A tryptophan stands out from a helix on this target, a DUF4242 domain-containing protein from a Chloroflexota bacterium, offering its broad ring to a binder. Around it lie small hydrophobic side chains and loops with exposed backbone. The binder here is a nanobody, and every structure and binding outcome below is a computed prediction, with nothing measured in the lab.

Target sequence: MNYYLAEMKLRVDAGSDLSWIRQVLDAACRRVDGASPGLKILSAVHIPDDGRLSCIVTAAGREDVQRLFDIALLPSARVLEVVDV

Starting nanobody: QVQLVESGGGLVQPGGSLRLSCAASGFTVSTAAMGWYRQAPGKQRELVARFLNGLATNYADSVKGRFTISGDNAKNTVYLQMNSLKPEDTAVYYCNAQYIDYSDGNTVYNYWGQGTQVTVSS

A model of the two together, with the target as the first chain:
């Protein structure tokens, strides 16, 4: 099981909140659970000053993380393998 | 241009049913975070139900088992079926949408309908 950083540009208009994005990602993880064991969101943060969403995801491989965002119907993410320090 | 038009509100007796509709234009409901919120006089607006990117649903505890949110992609419309209505369900019900516009750098936009009144009384 590996750790991945998934990130995308994501800007927020006034009056919007992003709490639904985490819920959509979690639901997408449940949808693929049998096909992508161990895929889950450890953390998700939005960086307002950069207009960027960053997630730490556990998965068997990079392709599982990319597929997660496709299933969630969210913008494509840049996915990098990372190590916990 | 994004629009949300609610309909289906009205006066109903306790124990009755209503179905609210939210017709959307300018974006696709199946790729959006759709929701119903309500506001009673003198109270804060509260979440009733959400239908998220066609993947997940959330309900307020006070409506679980009585209300059902659903979508009709062919009509680009979201529904709130309200059963076993109680006087405390009396409020203006608002449709809400959050969607991502990929054409302008992945901006999340938030839109509200004008609201539809639901009144539950004897």
């Amino acid at each position: 099981m590996n750790y991945y950083l998934a990130e995308m540009k994501l800007r927020v208009d006034a009056g919007s909140d992003l709490s639904w994005i985490r819920q959509v990602l979690d639901a997408a993880c449940r949808r693929v659970d049998g096909a992508s064991p161990g895929l889950k969101i450890l953390s998700a943060v939005h960086i307002p000053d950069d207009g960027r969403l960053s997630c730490i995801v556990t998965a068997a491989g990079r392709e599982d993380v990319q597929r997660l965002f496709d299933i969630a119907l969210l913008p494509s993410a840049r996915v990098l393998e990372v190590v916990d320090v | 241009q994004v629009q949300l038009v609610e309909s289906g509100g009205g006066l109903v007796q306790p124990g009755g049913s209503l179905r609210l509709s939210c017709a959307a234009s300018g974006f696709t409901v199946s790729t959006a975070a759709m929701g119903w919120y309500r506001q009673a006089p003198g109270k804060q607006r509260e979440l009733v139900a959400r239908f998220l990117n066609g993947l997940a649903t959330n309900y307020a505890d006070s409506v679980k088992g009585r209300f059902t949110i659903s979508g009709d992609n062919a009509k680009n419309t979201v529904y709130l079926q309200m059963n076993s209505l109680k006087p405390e369900d009396t409020a203006v019900y608002y449709c809400n949408a959050q969607y991502i516009d990929y054409s302008d750098g992945n901006t999340v936009y938030n839109y509200w309908g004008q609201g539809t009144q639901v009144t539950v009384s004897s």

Residues are numbered sequentially along each chain, without an antibody numbering scheme. The tryptophan is the target's Trp20, and at the start it meets the binder's Ala33 in CDR1 and Gln98 and Ile100 in CDR3. CDR2 lies along the same helix, while the rest of CDR3 reaches the target's loops around Arg11 and Pro75. Each trial mutates the template, meaning the best nanobody so far, and is judged against it.

What does Gln98Lys do? In the starting design, this CDR3 glutamine rests against the target's Trp20 and hydrogen bonds to the backbone of Asp17.

Result: The mutation is predicted to be harmless, with no clear gain, and the template stays. Lysine gives up the hydrogen bond but still lies against Trp20, while the binder's Val108 picks up the target's Val12. The lysine's long carbon stem may cover the ring about as well as glutamine does.

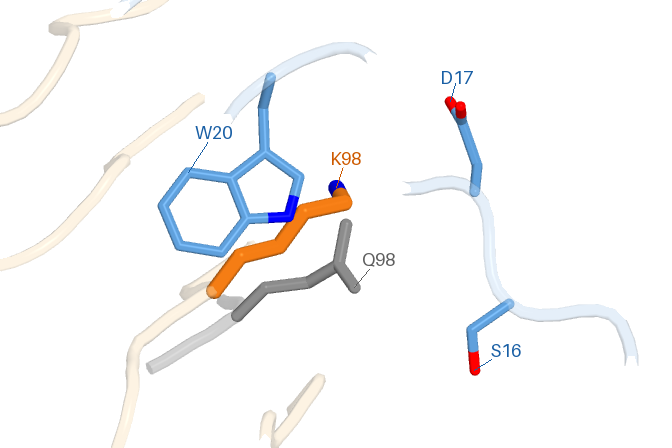
Gln98Lys near the target's Ser16, Asp17 and Trp20, with the old side chain in gray, the new one in orange and target residues in blue. In every panel, a dashed line is a polar contact in that particular model; the description keeps to bonds found in a majority of the models.

How about Tyr102Arg with Thr107Arg, both in CDR3? Tyr102 sits on the target's Pro75 and hydrogen bonds to the Leu73 backbone, while Thr107 leans on the target's Arg11.

Result: The pair is expected to enhance affinity and becomes the template. Arg102 keeps the Pro75 contact and bonds to the Leu74 backbone. Arg107 forms a salt bridge with the target's Asp13, though it also brings positive charge close to Arg11. Elsewhere, the binder's Arg50 gains a hydrogen bond to Gln23, and Gln98 gains one to Trp20. Longer polar side chains may suit both target loops, but the credit cannot be divided here.

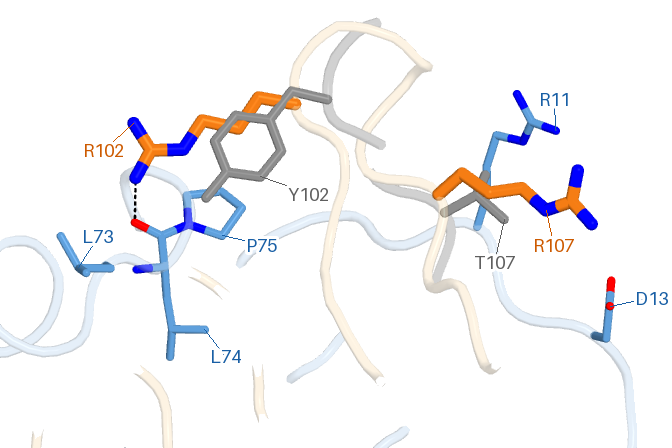
Tyr102Arg and Thr107Arg with the target's Arg11, Asp13, Leu73, Leu74 and Pro75.

What happens with Gln98Leu and Arg102Asn? Gln98 now both touches and hydrogen bonds to the target's Trp20, and Arg102 engages Leu74 and Pro75.

Result: The predicted effect is negative, so neither is kept. Leucine stays against Trp20 but cannot hydrogen bond through its side chain. Asparagine only grazes Pro75 and loses the Leu74 bond, and CDR2 sheds contacts with the target's Val24 and Ala28. Asparagine's short reach is a plausible cause, although the leucine may contribute.

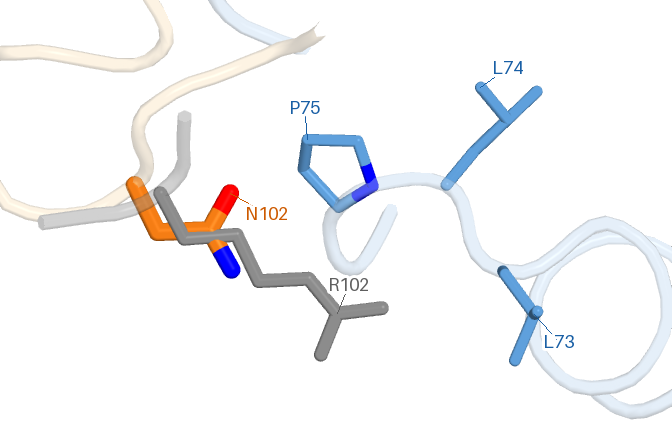
Arg102Asn beside the target's Leu73, Leu74 and Pro75.

What if Gln98Lys comes with Arg107Gln? Gln98 is still bonded to the target's Trp20, and Arg107 pairs with Asp13 while lying against Arg11.

Result: This design is expected to be a stronger binder, and both mutations enter the template. Lys98 rests on Trp20. Gln107 gives up the salt bridge but stays against Arg11 and hydrogen bonds to its backbone, so the like charges no longer meet. Since Gln98Lys alone made little difference earlier, position 107 is the likelier source, though that comparison used a different template.

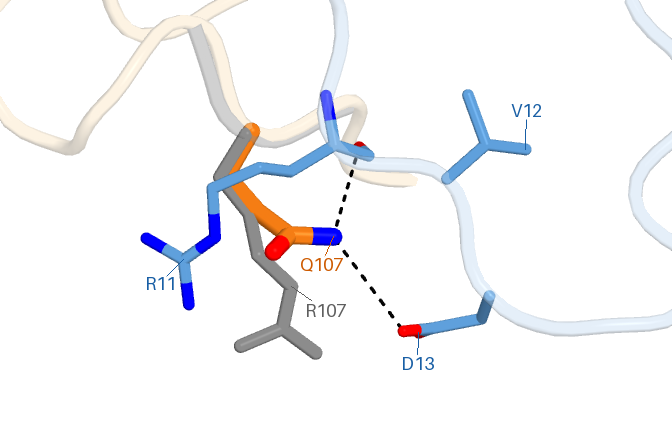
Arg107Gln beside the target's Arg11, Val12 and Asp13.

What comes of Tyr109Arg? This CDR3 tyrosine touched the target's Asp13 at the start, but has no lasting contact in the current template.

Result: The mutation is predicted to improve binding and is carried forward. The arginine makes no consistent contact either, and the binder's Asn106 loses touch with the target's Leu10. The contacts do not explain this gain.

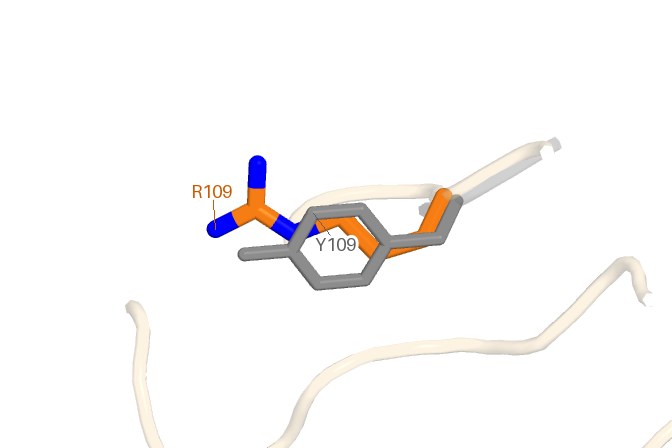
Tyr109Arg, with no target residue close enough to be drawn.

How do Arg50Glu and Asn106Arg fare together? Arg50, in CDR2, hydrogen bonds to the target's Gln23. Asn106, in CDR3, bonds to the Lys9 backbone, touches Pro75 and pairs its own backbone with that of Arg11.

Result: Predicted binding is about the same, and the template is unchanged. Glu50 hardly reaches Gln23. Arg106 trades the Lys9 bond for one to the target's Ser76 backbone, adds contact with Leu10, and keeps both Pro75 and the Arg11 pairing. Backbone pairing can survive a change of side chain, which may explain the tolerance, or a gain and a loss may cancel.

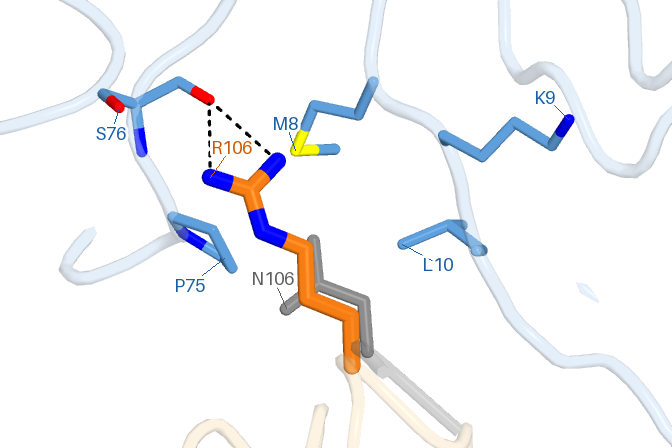
Asn106Arg among the target's Met8, Lys9, Leu10, Pro75 and Ser76.

What about Arg102Tyr and Gln107Thr, which restore the starting residues? In this template, Arg102 lies on the target's Pro75 and bonds to the backbones of Leu73 and Leu74. Gln107 bonds to Asp13 and to Arg11's side chain and backbone.

Result: The pair is predicted to impair binding severely and is dropped. Tyrosine keeps Leu73 and Pro75 but misses Leu74, and threonine merely brushes Arg11. Threonine is probably too short to reproduce glutamine's hydrogen bonds, so both target loops appear less firmly held.

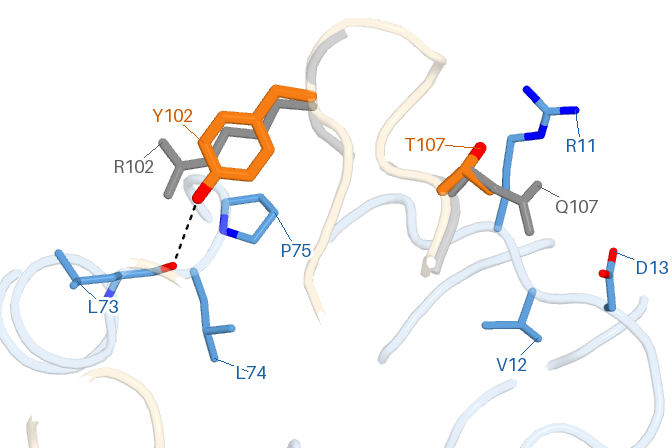
Arg102Tyr and Gln107Thr with the target's Arg11, Val12, Asp13, Leu73, Leu74 and Pro75.

What does Ala33Leu do in CDR1? The small alanine sits directly against the target's Trp20.

Result: The predicted effect is neutral, and alanine stays. Leucine touches Val24 as well as Trp20, but CDR2 rearranges, gaining contacts with the target's Arg31 and Leu73 while losing others with Gln23, Val24 and Ala72. The extra bulk seems to redistribute contacts without improving the fit.

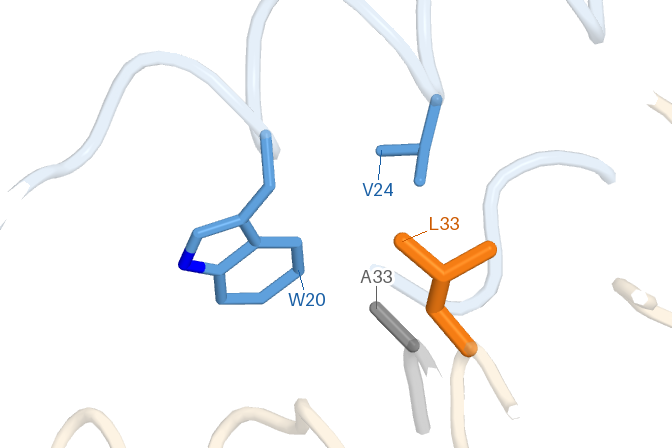
Ala33Leu against the target's Trp20 and Val24.

And Ile100Arg with Gly105Leu, both in CDR3? Ile100 nestles among the target's Leu10, Trp20 and Pro75, while Gly105 only skims Lys9 and Arg11.

Result: This is expected to be a far weaker binder, and it is set aside. The nanobody takes a different pose, with Arg100 bonding to the backbones of the target's Asp70 and Leu74, and Leu105 making no lasting contact. A charged group is a poor match for the hydrophobic spot that isoleucine filled. That is the likely cause, though replacing a flexible glycine could also matter.

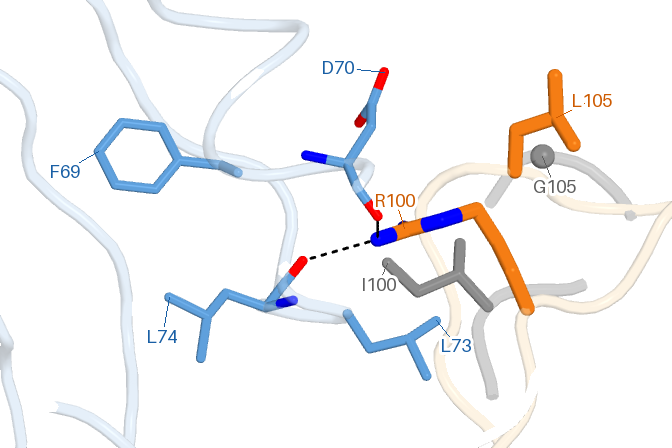
Ile100Arg and Gly105Leu, with the old binder laid onto the new pose and the target's Phe69, Asp70, Leu73 and Leu74 drawn.

What follows from Gly105Tyr and Gln107Asp? Gly105 lies at the fringe of the target's Lys9 and Arg11, and Gln107 hydrogen bonds to Arg11 and Asp13.

Result: The combination is expected to reduce affinity and is not adopted. Tyr105 lies against Arg11 and pairs with its backbone. Asp107 forms a salt bridge with Arg11, but the binder's Asp104 loses its own bridge to that residue, and glutamine's hydrogen bonds are gone. The new bridge may simply replace an existing one while putting negative charge near Asp13. The tyrosine's share is unknown.

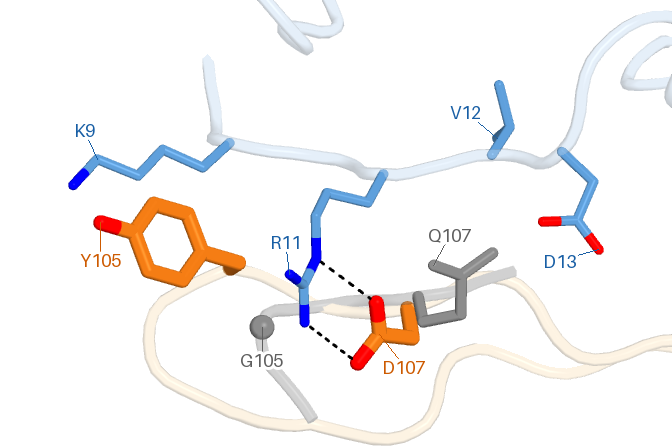
Gln107Asp and Gly105Tyr near the target's Lys9, Arg11, Val12 and Asp13.

Does Thr31Ser change anything? This CDR1 threonine makes only glancing contact with the target's Leu73.

Result: It is predicted to be harmless but no better, so the template stands. Serine touches Leu73 just as lightly, suggesting that the missing methyl group was doing little.

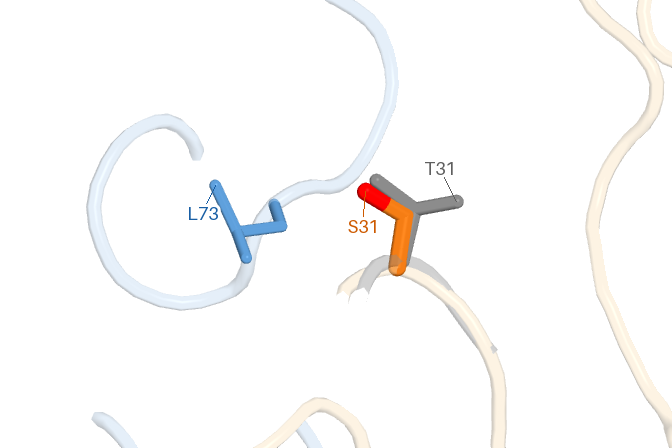
Thr31Ser near the target's Leu73.

What is the effect of Arg50Pro with Tyr99Leu? Arg50 hydrogen bonds to the target's Gln23, and Tyr99, in CDR3, is at the edge of Trp20.

Result: The pair is predicted to be very harmful and is discarded. Neither new residue keeps in contact with the target, and the pose shifts. The binder's Ala33 leaves Trp20, and CDR2 moves from Gln23 and Val24 toward Ala72, Leu73 and Arg31. The Gln23 bond also vanished with Glu50 at no net predicted cost, so a better guess is that proline distorts the backbone, or that Tyr99 was supporting CDR3.

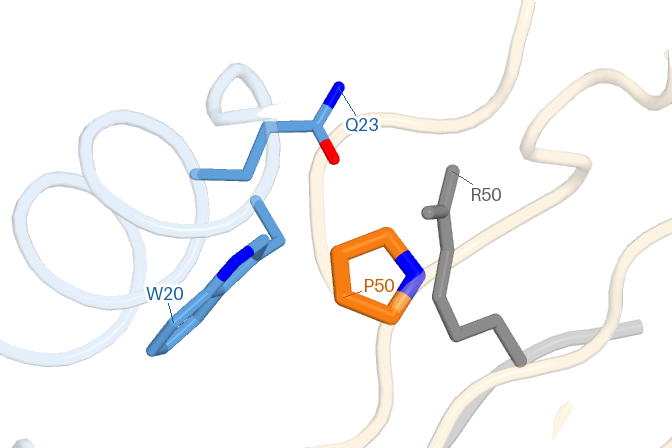
Arg50Pro near the target's Trp20 and Gln23.

How does the design respond to Ser30Tyr and Leu52Ala? Ser30, in CDR1, just reaches the target's Leu73, while Leu52, in CDR2, lies across Gln23 and Val24.

Result: Expected affinity hardly moves, and neither mutation is kept. Tyr30 remains peripheral, and Ala52 has only a faint contact with Val24. The binder's Arg50 gains a salt bridge with the target's Asp17 and contacts with Ser19 and Trp20, while CDR3 loses its Leu74 bond and Leu18 contact. Arg50 may be making up for these losses.

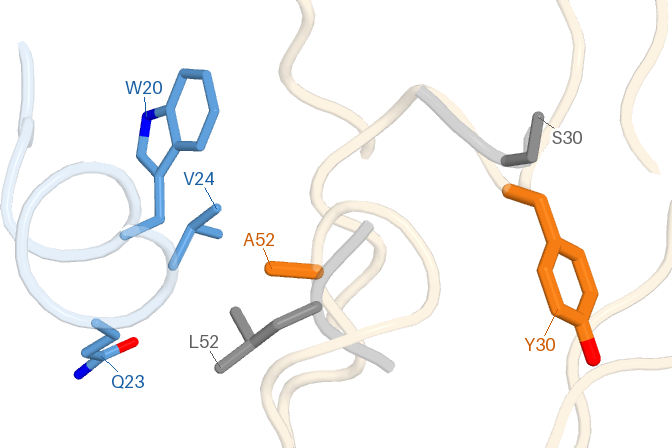
Leu52Ala and Ser30Tyr, with the target's Trp20, Gln23 and Val24 drawn.

What does Arg102Tyr do alone? The arginine rests on the target's Pro75 and bonds to the Leu73 and Leu74 backbones.

Result: The mutation is predicted to impair binding, so arginine stays. Tyrosine again retains everything but the Leu74 bond. Arginine's branched tip can donate hydrogen bonds to neighbouring backbone carbonyls, which probably suits this loop better than a hydroxyl does. The predicted loss is smaller than when Gln107Thr came with it, implying that Gln107 matters too.

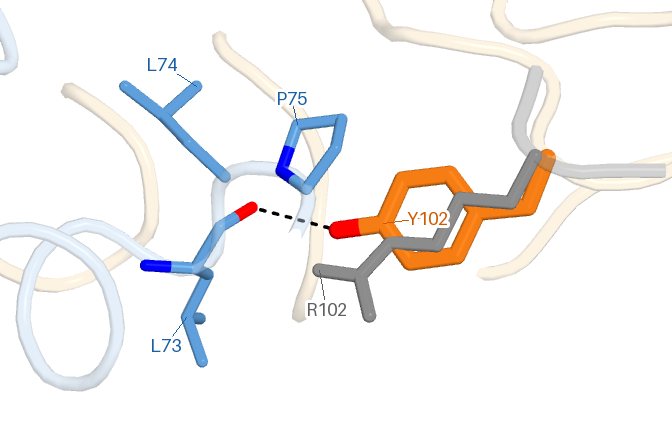
Arg102Tyr beside the target's Leu73, Leu74 and Pro75.

What about Leu52Ile with Gly105Asp? Leu52 covers the target's Gln23 and Val24, and Gly105 scarcely meets Lys9 and Arg11.

Result: No clear change in binding is predicted, and the template remains. Ile52 adds contact with Trp20, and Asp105 touches Arg11 and forms a salt bridge with Lys9. As with Ala52, the binder's Arg50 reaches the target's Asp17, Ser19 and Trp20, while the Leu74 bond and Leu18 contact disappear. The gains and losses may balance.

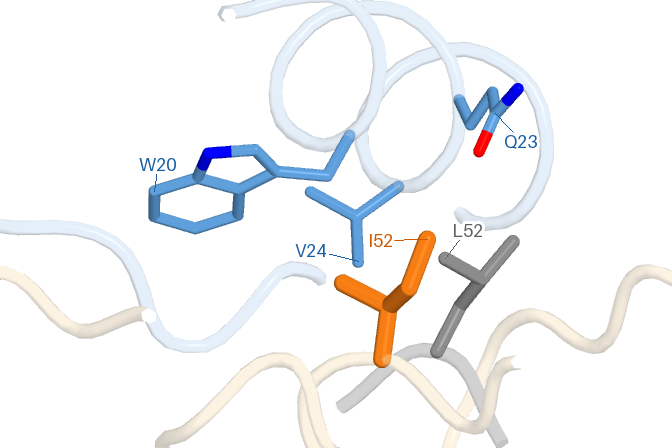
Leu52Ile against the target's Trp20, Gln23 and Val24.

What happens when Asn58Thr accompanies Arg102Tyr? Asn58, in CDR2, is only just in touch with the target's Gln23, while Arg102 holds Leu73, Leu74 and Pro75.

Result: The predicted effect is negative, and both are left out. Thr58 has no regular target contact, and Tyr102 once more lacks the Leu74 bond. This resembles Arg102Tyr alone, so position 58 probably contributes little.

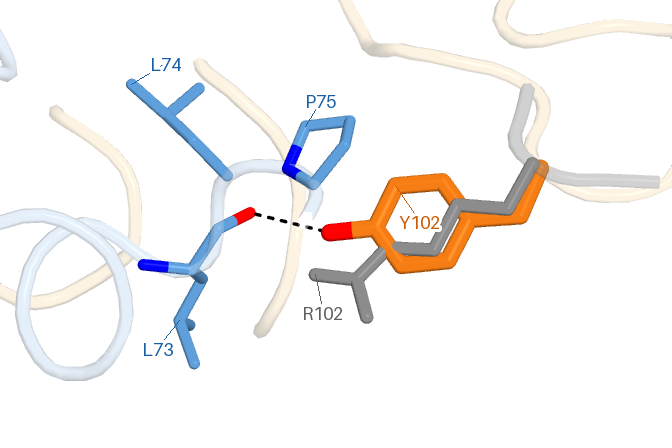
Arg102Tyr with the target's Leu73, Leu74 and Pro75.

The best design overall is the template reached with Tyr109Arg. Relative to the start it carries Gln98Lys, Tyr102Arg, Thr107Gln and Tyr109Arg, all in CDR3. It is predicted to bind far more strongly, and its interface is modelled with confidence.

Final nanobody: QVQLVESGGGLVQPGGSLRLSCAASGFTVSTAAMGWYRQAPGKQRELVARFLNGLATNYADSVKGRFTISGDNAKNTVYLQMNSLKPEDTAVYYCNAKYIDRSDGNQVRNYWGQGTQVTVSS

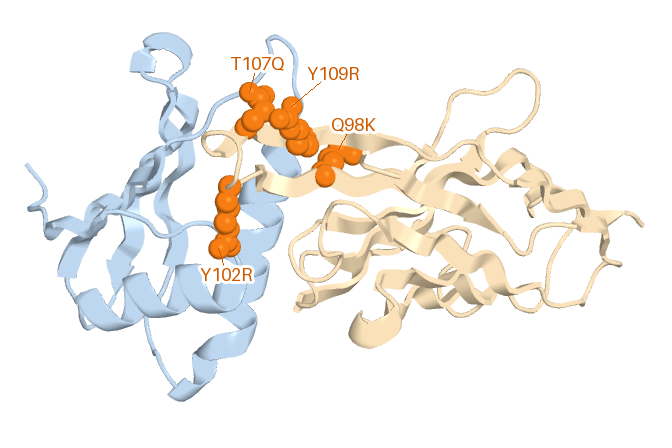
The whole final complex, with the target in pale blue, the binder in pale orange and the side chains that differ from the start as orange spheres.

For this target, the predictions favor a hydrophobic centre flanked by polar side chains that reach the loops. At the centre, the binder's Ile100 fits among the target's Leu10, Trp20 and Pro75, with Ala33 and lysine or glutamine at 98 also covering the tryptophan. On one flank, position 102 does best with arginine, bonding to the Leu73 and Leu74 backbones. On the other, position 107 favors a neutral glutamine spanning Arg11 and Asp13, supported by the binder's Asp104 salt bridge and the backbones of Asn106 and Val108. Arginine is preferred to tyrosine at 109 for reasons the contacts do not reveal. CDR2 covers the target helix from Gln23 to Arg31, and substitutions at binder positions 31, 33 and 52 appear tolerated.

The predictions argue against tyrosine at 102 and threonine at 107. Asparagine at 102, aspartate at 107, and above all arginine at 100 and proline at 50 also look worth avoiding, although each was tried only alongside another mutation.